The binder in this tutorial covers a patch of strands, loops and a short stretch of helix on a DUF3168 domain-containing protein from Erysipelotrichaceae. This surface offers nonpolar side chains, acidic groups and exposed backbone.

Target sequence: MTAEKIVYDHLVKSMSVPVSFERFSKDPERFIIIERVGGSITGHIEKASFAIQSYAESMFEACELNGLVREAMTDLIQSDLVSSVDLDSDYNWTDEETKKFRYQGIYDLVLFI

The starting design is a helical minibinder of 78 residues: SPLDELFRSAEEAGERARSLKEASTNALIIGSLLFPDDRELAEDAFLAFKSGVKSGMSPLEAFEEMLRRAREAVEAAQ

Predicted complex (target, then binder):
């Protein structure tokens, strides 16, 4: 099982909006994009960093959705193979190319593999 | 012995941990160091820690339980 699948399955279960690694062909009004942005493996220890993007039709809605993502990601510590989950930073980041309001959270996971 | 030193160092690290995160990191590292060639035993050690926390143990109690079970596994494998 990969860190990507652990995060994806958890967010799909926890969130009420579409979740994907890739942009949708037609964007929903609210959705989440997961991006693996880095990591390393030493022995049975994987460090995995994710950018989790919350898109909405207003900055307030994007901020609210980001808050729900933060709660769900914090709950990942309950997963059997997850050792830690840390929010490195989050910030608003309007997608100027698509004009979508967006929050991004950067999460650092440590897990057994 | 090198193994006895590892268990002693682990006990000291467990006593120093101040948070669930620190205890969990110690458990992951120590389990992997104890069983570098046996993924299932390394996984079992880490899962013993996680199971302890889920059952209501403090992080220290869960870590100590992990070490106790890991020592039993080392002795059984001799």
């Amino acid at each position: 099982m990969t860190a990507e699948k652990i995060v994806y399955d958890h967010l799909v279960k926890s969130m009420s909006v579409p979740v994907s690694f890739e942009r949708f062909s037609k964007d929903p009004e609210r959705f989440i994009i997961i991006e693996r942005v880095g990591g390393s493996i030493t022995g049975h220890i994987e460090k995995a960093s994710f950018a989790i993007q919350s898109y909405a039709e207003s900055m307030f809605e994007a901020c609210e959705l980001n808050g729900l993502v933060r709660e769900a990601m914090t709950d990942l510590i309950q997963s059997d193979l997850v050792s830690s989950v840390d929010l490195d930073s989050d910030y608003n980041w309007t997608d100027e190319e698509t004009k979508k309001f967006r929050y991004q959270g950067i999460y650092d996971l440590v897990l057994f593999i | 012995s090198p193994l006895d030193e590892l268990f002693r160092s682990a006990e000291e690290a467990g006593e120093r941990a101040r948070s669930l995160k620190e205890a969990s990191t110690n458990a992951l590292i120590i389990g992997s160091l104890l069983f570098p060639d046996d993924r299932e035993l390394a996984e079992d050690a880490f899962l013993a820690f996680k199971s302890g926390v889920k059952s209501g143990m403090s992080p220290l109690e869960a870590f100590e339980e992990m070490l106790r079970r890991a020592r039993e596994a080392v002795e059984a494998a001799q």

Every structure and binding outcome here is computed, not measured. Each round makes one or two swaps in the template, meaning the best design so far. At the outset, the binder meets the target with its second and third helices.

## Round 1: R39L and L47N

What happens when binder helix 3 takes both R39L and L47N?

Prediction: The design is much less likely to bind, by the model. In the template, R39 rests against target H44 and F112 and hydrogen-bonds to the backbone of target I113, while L47 lies against target D80. The variant cannot be placed reliably, and this round cannot separate the two swaps.

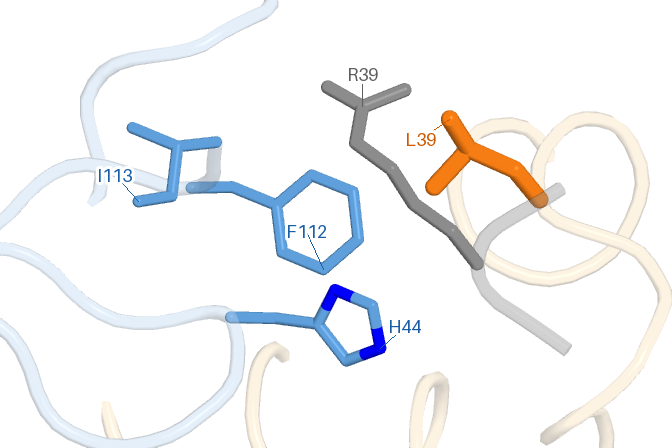
R39L beside target H44, F112 and I113, with the old side chain gray, the new one orange and target residues blue. These views use one predicted model apiece and draw its polar contacts as dashes; the text counts only contacts that most of the models share.

## Round 2: R39E and A42M

How does the binder fare with R39E and A42M?

Prediction: Predicted binding is greatly reduced. One swap reverses the charge beside target H44 and F112, and the other enlarges an alanine that touches F112. Either could disturb the fit, but no dependable complex emerges to show how.

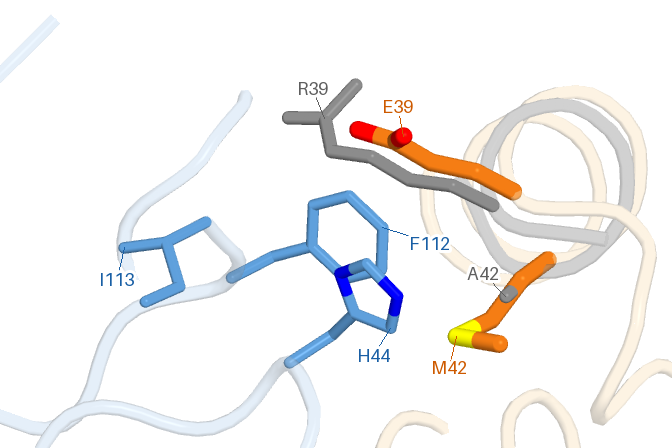
R39E and A42M with target H44, F112 and I113.

## Round 3: S24Y

What does S24Y do in binder helix 2?

Prediction: By the model, binding becomes far less likely. The small serine hydrogen-bonds with target S83, including its backbone. The tyrosine variant has no trustworthy placement, perhaps because a bulky, rigid ring cannot fit so close to the target strand.

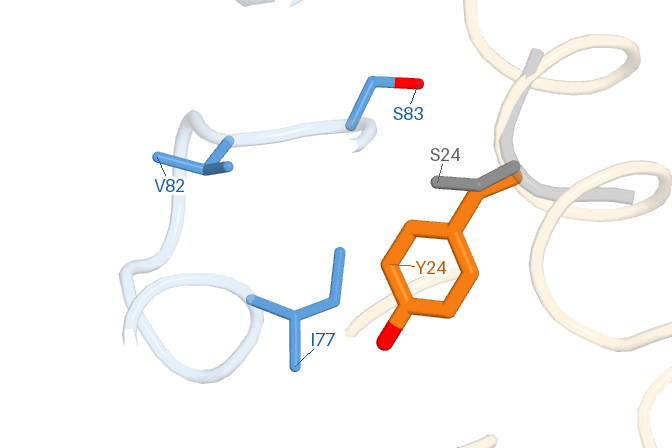
S24Y near target I77, V82 and S83.

## Round 4: R39L

What if the binder receives R39L alone?

Prediction: Predicted binding is reduced. Leucine still touches target H44 and F112, but its side chain cannot donate arginine's hydrogen bond to the target I113 backbone. Binder S32 gains a hydrogen bond to target H44 and binder E43 meets target L81, apparently without making up the loss.

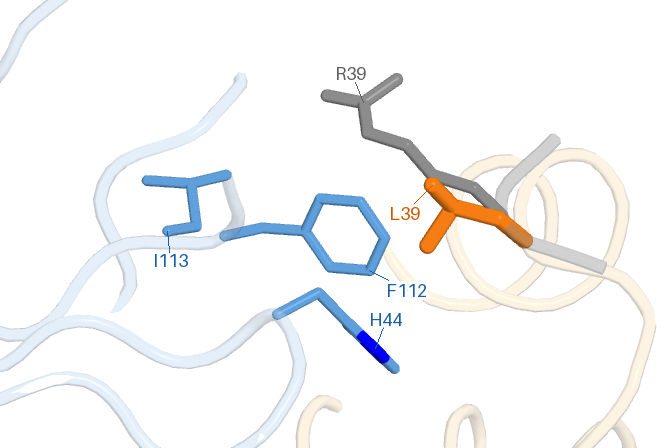
R39L with target H44, F112 and I113.

## Round 5: F46Y

How does adding a hydroxyl through F46Y affect the binder?

Prediction: The model rates it less likely to bind. F46, in helix 3, nestles against target L81, V82, S83 and F112. Burying a hydroxyl in this largely nonpolar spot may be costly, though the variant's position is too uncertain to tell.

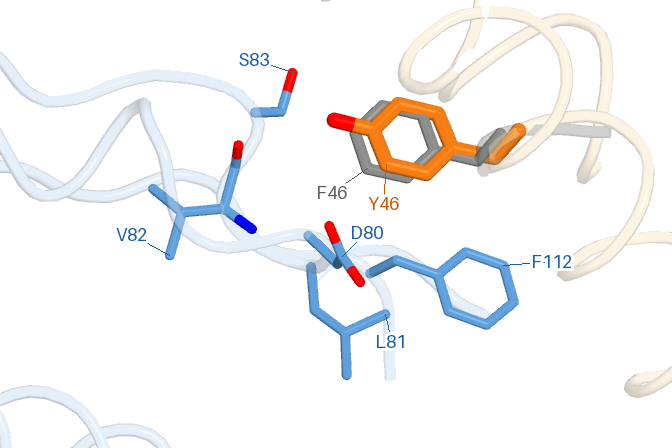
F46Y among target D80, L81, V82, S83 and F112.

## Round 6: L47N

What follows from the binder swap L47N by itself?

Prediction: Predicted binding is reduced, though less than with the pair in round 1. Leucine lies against target D80, and the asparagine variant finds no reliable placement. Asparagine is more polar and a poorer helix former, and either property could matter.

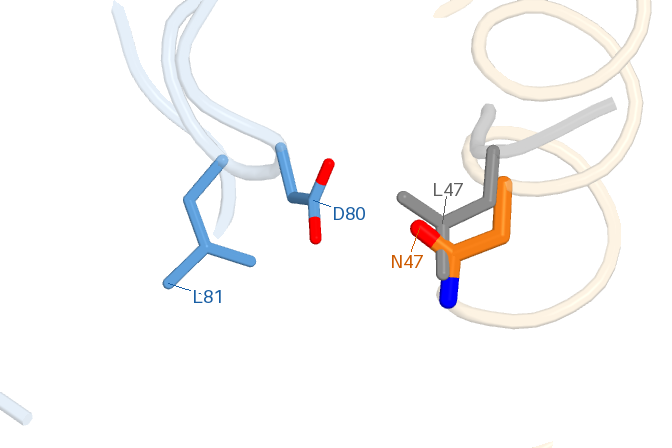
L47N beside target D80 and L81.

## Round 7: A42L and L47I

How does binder helix 3 respond to A42L with L47I?

Prediction: Binding is less likely, by the model. A42 touches target F112 and L47 touches target D80, but the contacts of their replacements are uncertain. Both swaps stay nonpolar, which suggests that size or shape matters at one or both sites. The starting design is still the template.

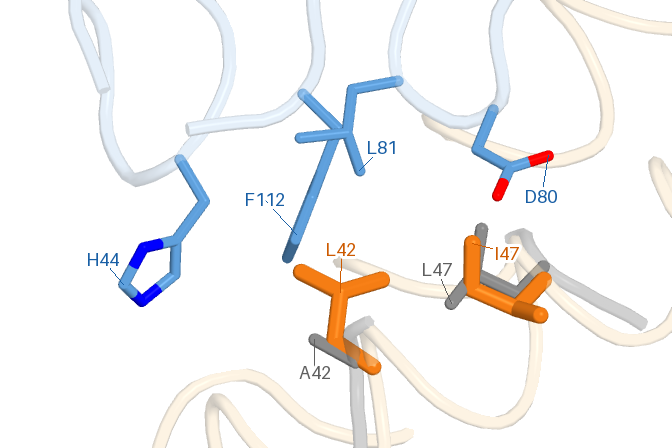
A42L and L47I with target H44, D80, L81 and F112.

## Round 8: P36V

What comes of P36V, in the loop between binder helices 2 and 3?

Prediction: Predicted binding is improved, and this design becomes the template. Proline only grazes target H44, whereas valine hydrogen-bonds to it through its backbone. Proline lacks a backbone NH, so the benefit may come from restoring that group or relaxing the loop.

Elsewhere, binder L20 meets target I77 and the backbone of binder T25 bonds to target S83. Binder R39 loses its hydrogen bond to target I113.

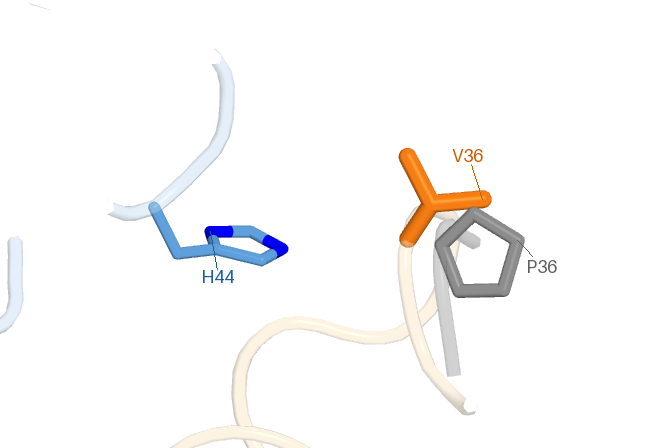
P36V next to target H44.

## Round 9: R39L

With V36 in the binder, what does R39L do?

Prediction: The design is far less likely to bind, by the model. Both side chains touch target H44 and F112. Some contacts appear elsewhere, but binder L20 leaves target I77, and binder T25 and L28 lose contacts with target S83. This template already lacks the hydrogen bond to target I113, so that bond cannot by itself explain the preference for arginine.

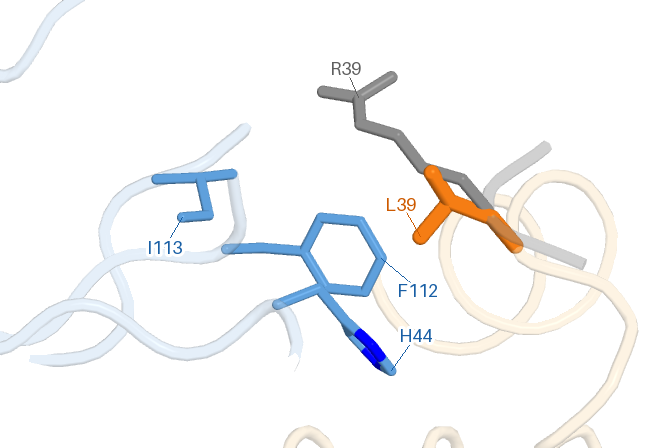
R39L alongside target H44, F112 and I113.

## Round 10: S24M and E43R

Where do S24M and E43R together leave the binder?

Prediction: Predicted binding is essentially unchanged, and neither swap is kept. Methionine touches target S83 without serine's hydrogen bonds, and arginine lies against target F112 as glutamate does. Those bonds may be dispensable, with flexible methionine fitting where tyrosine could not, or the two swaps may offset each other.

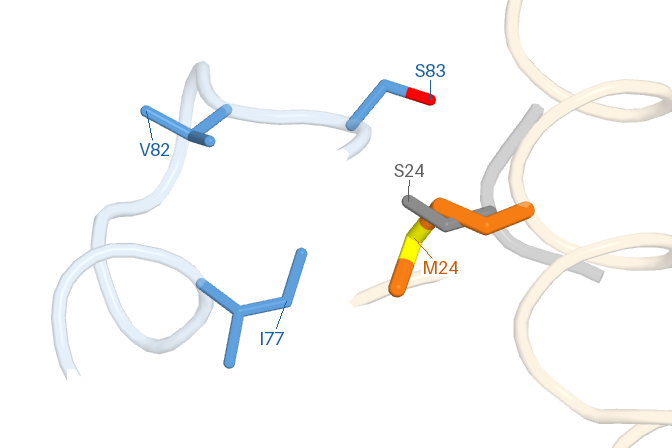
S24M near target I77, V82 and S83.

## Round 11: E43L and D44T

What is the effect of E43L and D44T in binder helix 3?

Prediction: The model finds binding more likely, so both swaps join the template. Binder position 43 touches target F112 before and after, while binder position 44 has no lasting target contact in either form. Leucine may suit the aromatic ring better, and shedding negative charge may help near an acidic surface. Neither swap can be credited alone.

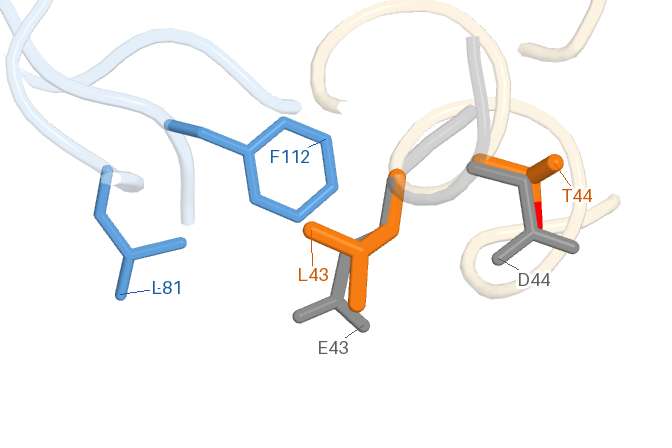
E43L and D44T with target L81 and F112.

## Round 12: S32G

How does S32G play out in binder helix 2?

Prediction: Predicted binding is reduced. Serine sits against target H44 and I45, whereas glycine keeps no consistent contact. Binder L20, T25 and L28 lose contacts too, so removing the side chain may both leave a gap and loosen the helix.

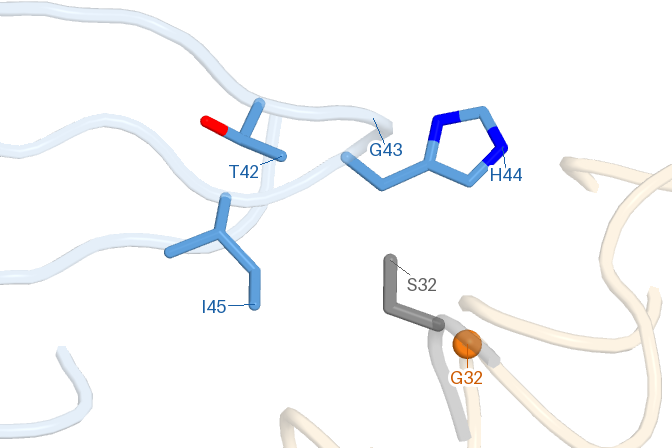
S32G beside target T42, G43, H44 and I45.

## Round 13: K21S

What happens when K21S shortens a side chain in binder helix 2?

Prediction: Predicted binding is improved, and the swap is carried forward. Lysine touches target S84 and forms a salt bridge with target D86, while serine only brushes the nearby surface. Binder S24 and T25 lose bonds from their backbones to target S83, and T25 gains a different hydrogen bond to it. The helix may settle more comfortably, but the contacts do not clearly explain the gain.

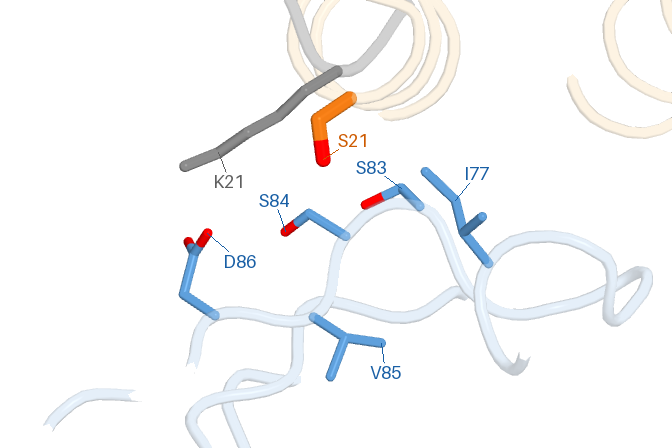
K21S with target I77, S83, S84, V85 and D86.

## Round 14: L28N

What does the binder swap L28N bring about?

Prediction: By the model, the design is much less likely to bind. Leucine reaches from helix 2 to target I45, S83, L111 and F112. Asparagine still touches F112 and hydrogen-bonds to S83 and the L111 backbone, but it leaves I45, and binder S32 and F35 lose their bonds to target H44. The new polar contacts seem a poor trade for nonpolar packing.

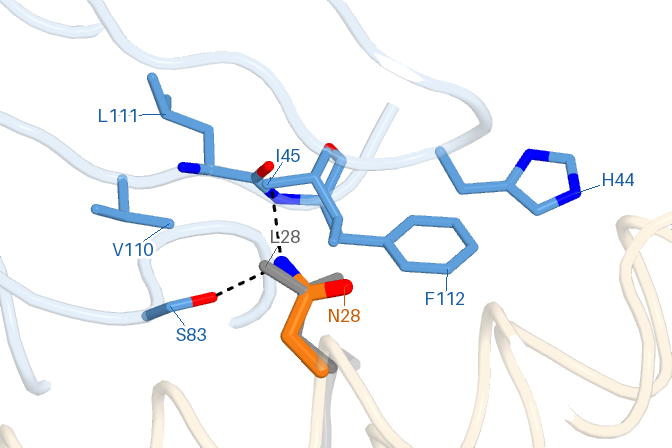
L28N among target H44, I45, S83, V110, L111 and F112.

## Round 15: L34F

How does the design fare with L34F, at the end of binder helix 2?

Prediction: Predicted binding is sharply reduced. Neither side chain stays in contact with the target, yet the interface shifts. Binder L20 and S24 lose contacts with target I77 and S83, while binder S21 and T25 gain others. The larger ring may alter the binder's own packing, though the cause is unclear.

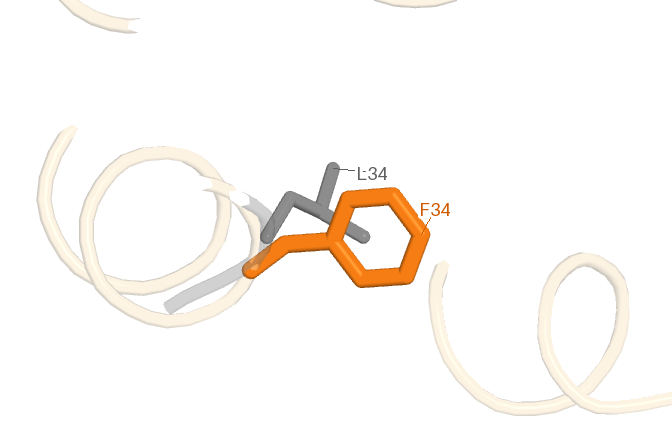
L34F, with the old binder laid onto the new pose and no target residue close enough to draw.

## Round 16: R39I

What does R39I do in binder helix 3?

Prediction: Binding is far less likely, by the model. Isoleucine keeps arginine's contacts with target H44 and F112. Although binder S24 gains hydrogen bonds to target S83, binder S32 and F35 lose theirs to target H44, and binder L28 leaves target L111. Arginine may help seat the binder in a way that shorter nonpolar side chains do not.

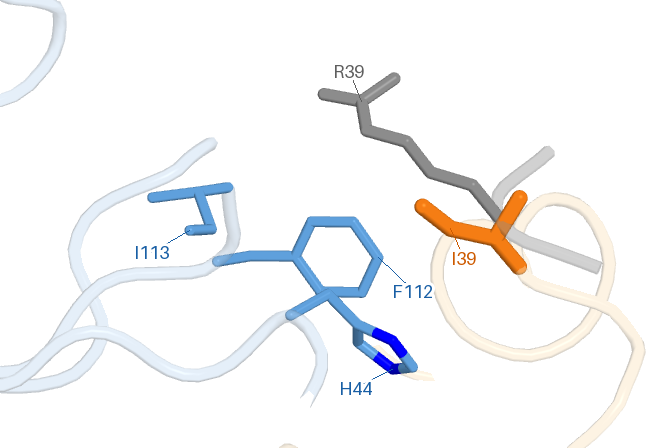
R39I beside target H44, F112 and I113.

## What this target wants

The best design comes from round 13 and carries K21S, P36V, E43L and D44T. Its predicted binding is greatly improved over the start, and its interface is modelled with confidence.

Final sequence: SPLDELFRSAEEAGERARSLSEASTNALIIGSLLFVDDRELALTAFLAFKSGVKSGMSPLEAFEEMLRRAREAVEAAQ

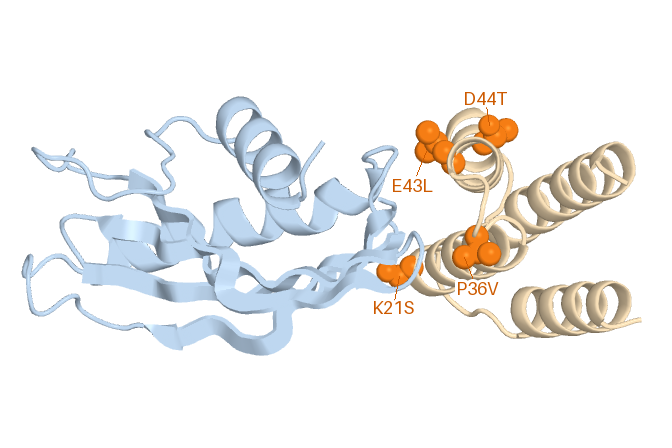
The final complex, with the target pale blue, the binder pale orange and side chains that differ from the start as orange spheres.

The predictions favor nonpolar side chains around target F112. Binder L28 and F46 carry this core, alongside a small A42 and a leucine at 43, whose benefit is seen only together with T44.

They also favor polar contacts around that core. Binder S24 and T25 hydrogen-bond to target S83, while binder S32 and the loop backbone at F35 and V36 engage target H44. Arginine at binder position 39 outperforms every replacement tried, and serine is preferred to lysine at 21. Binder L47 rests on target D80, binder K54 forms a salt bridge with it, and binder K50 bonds to the backbone of target I77, S79 and V82, although neither lysine is tested by a swap.

In the binder, the predictions argue against added polarity at 28, 46 or 47, tyrosine at 24, glycine at 32, phenylalanine at 34 and a return to proline at 36. Enlarging A42 also looks unfavorable, though it is tried only alongside other swaps.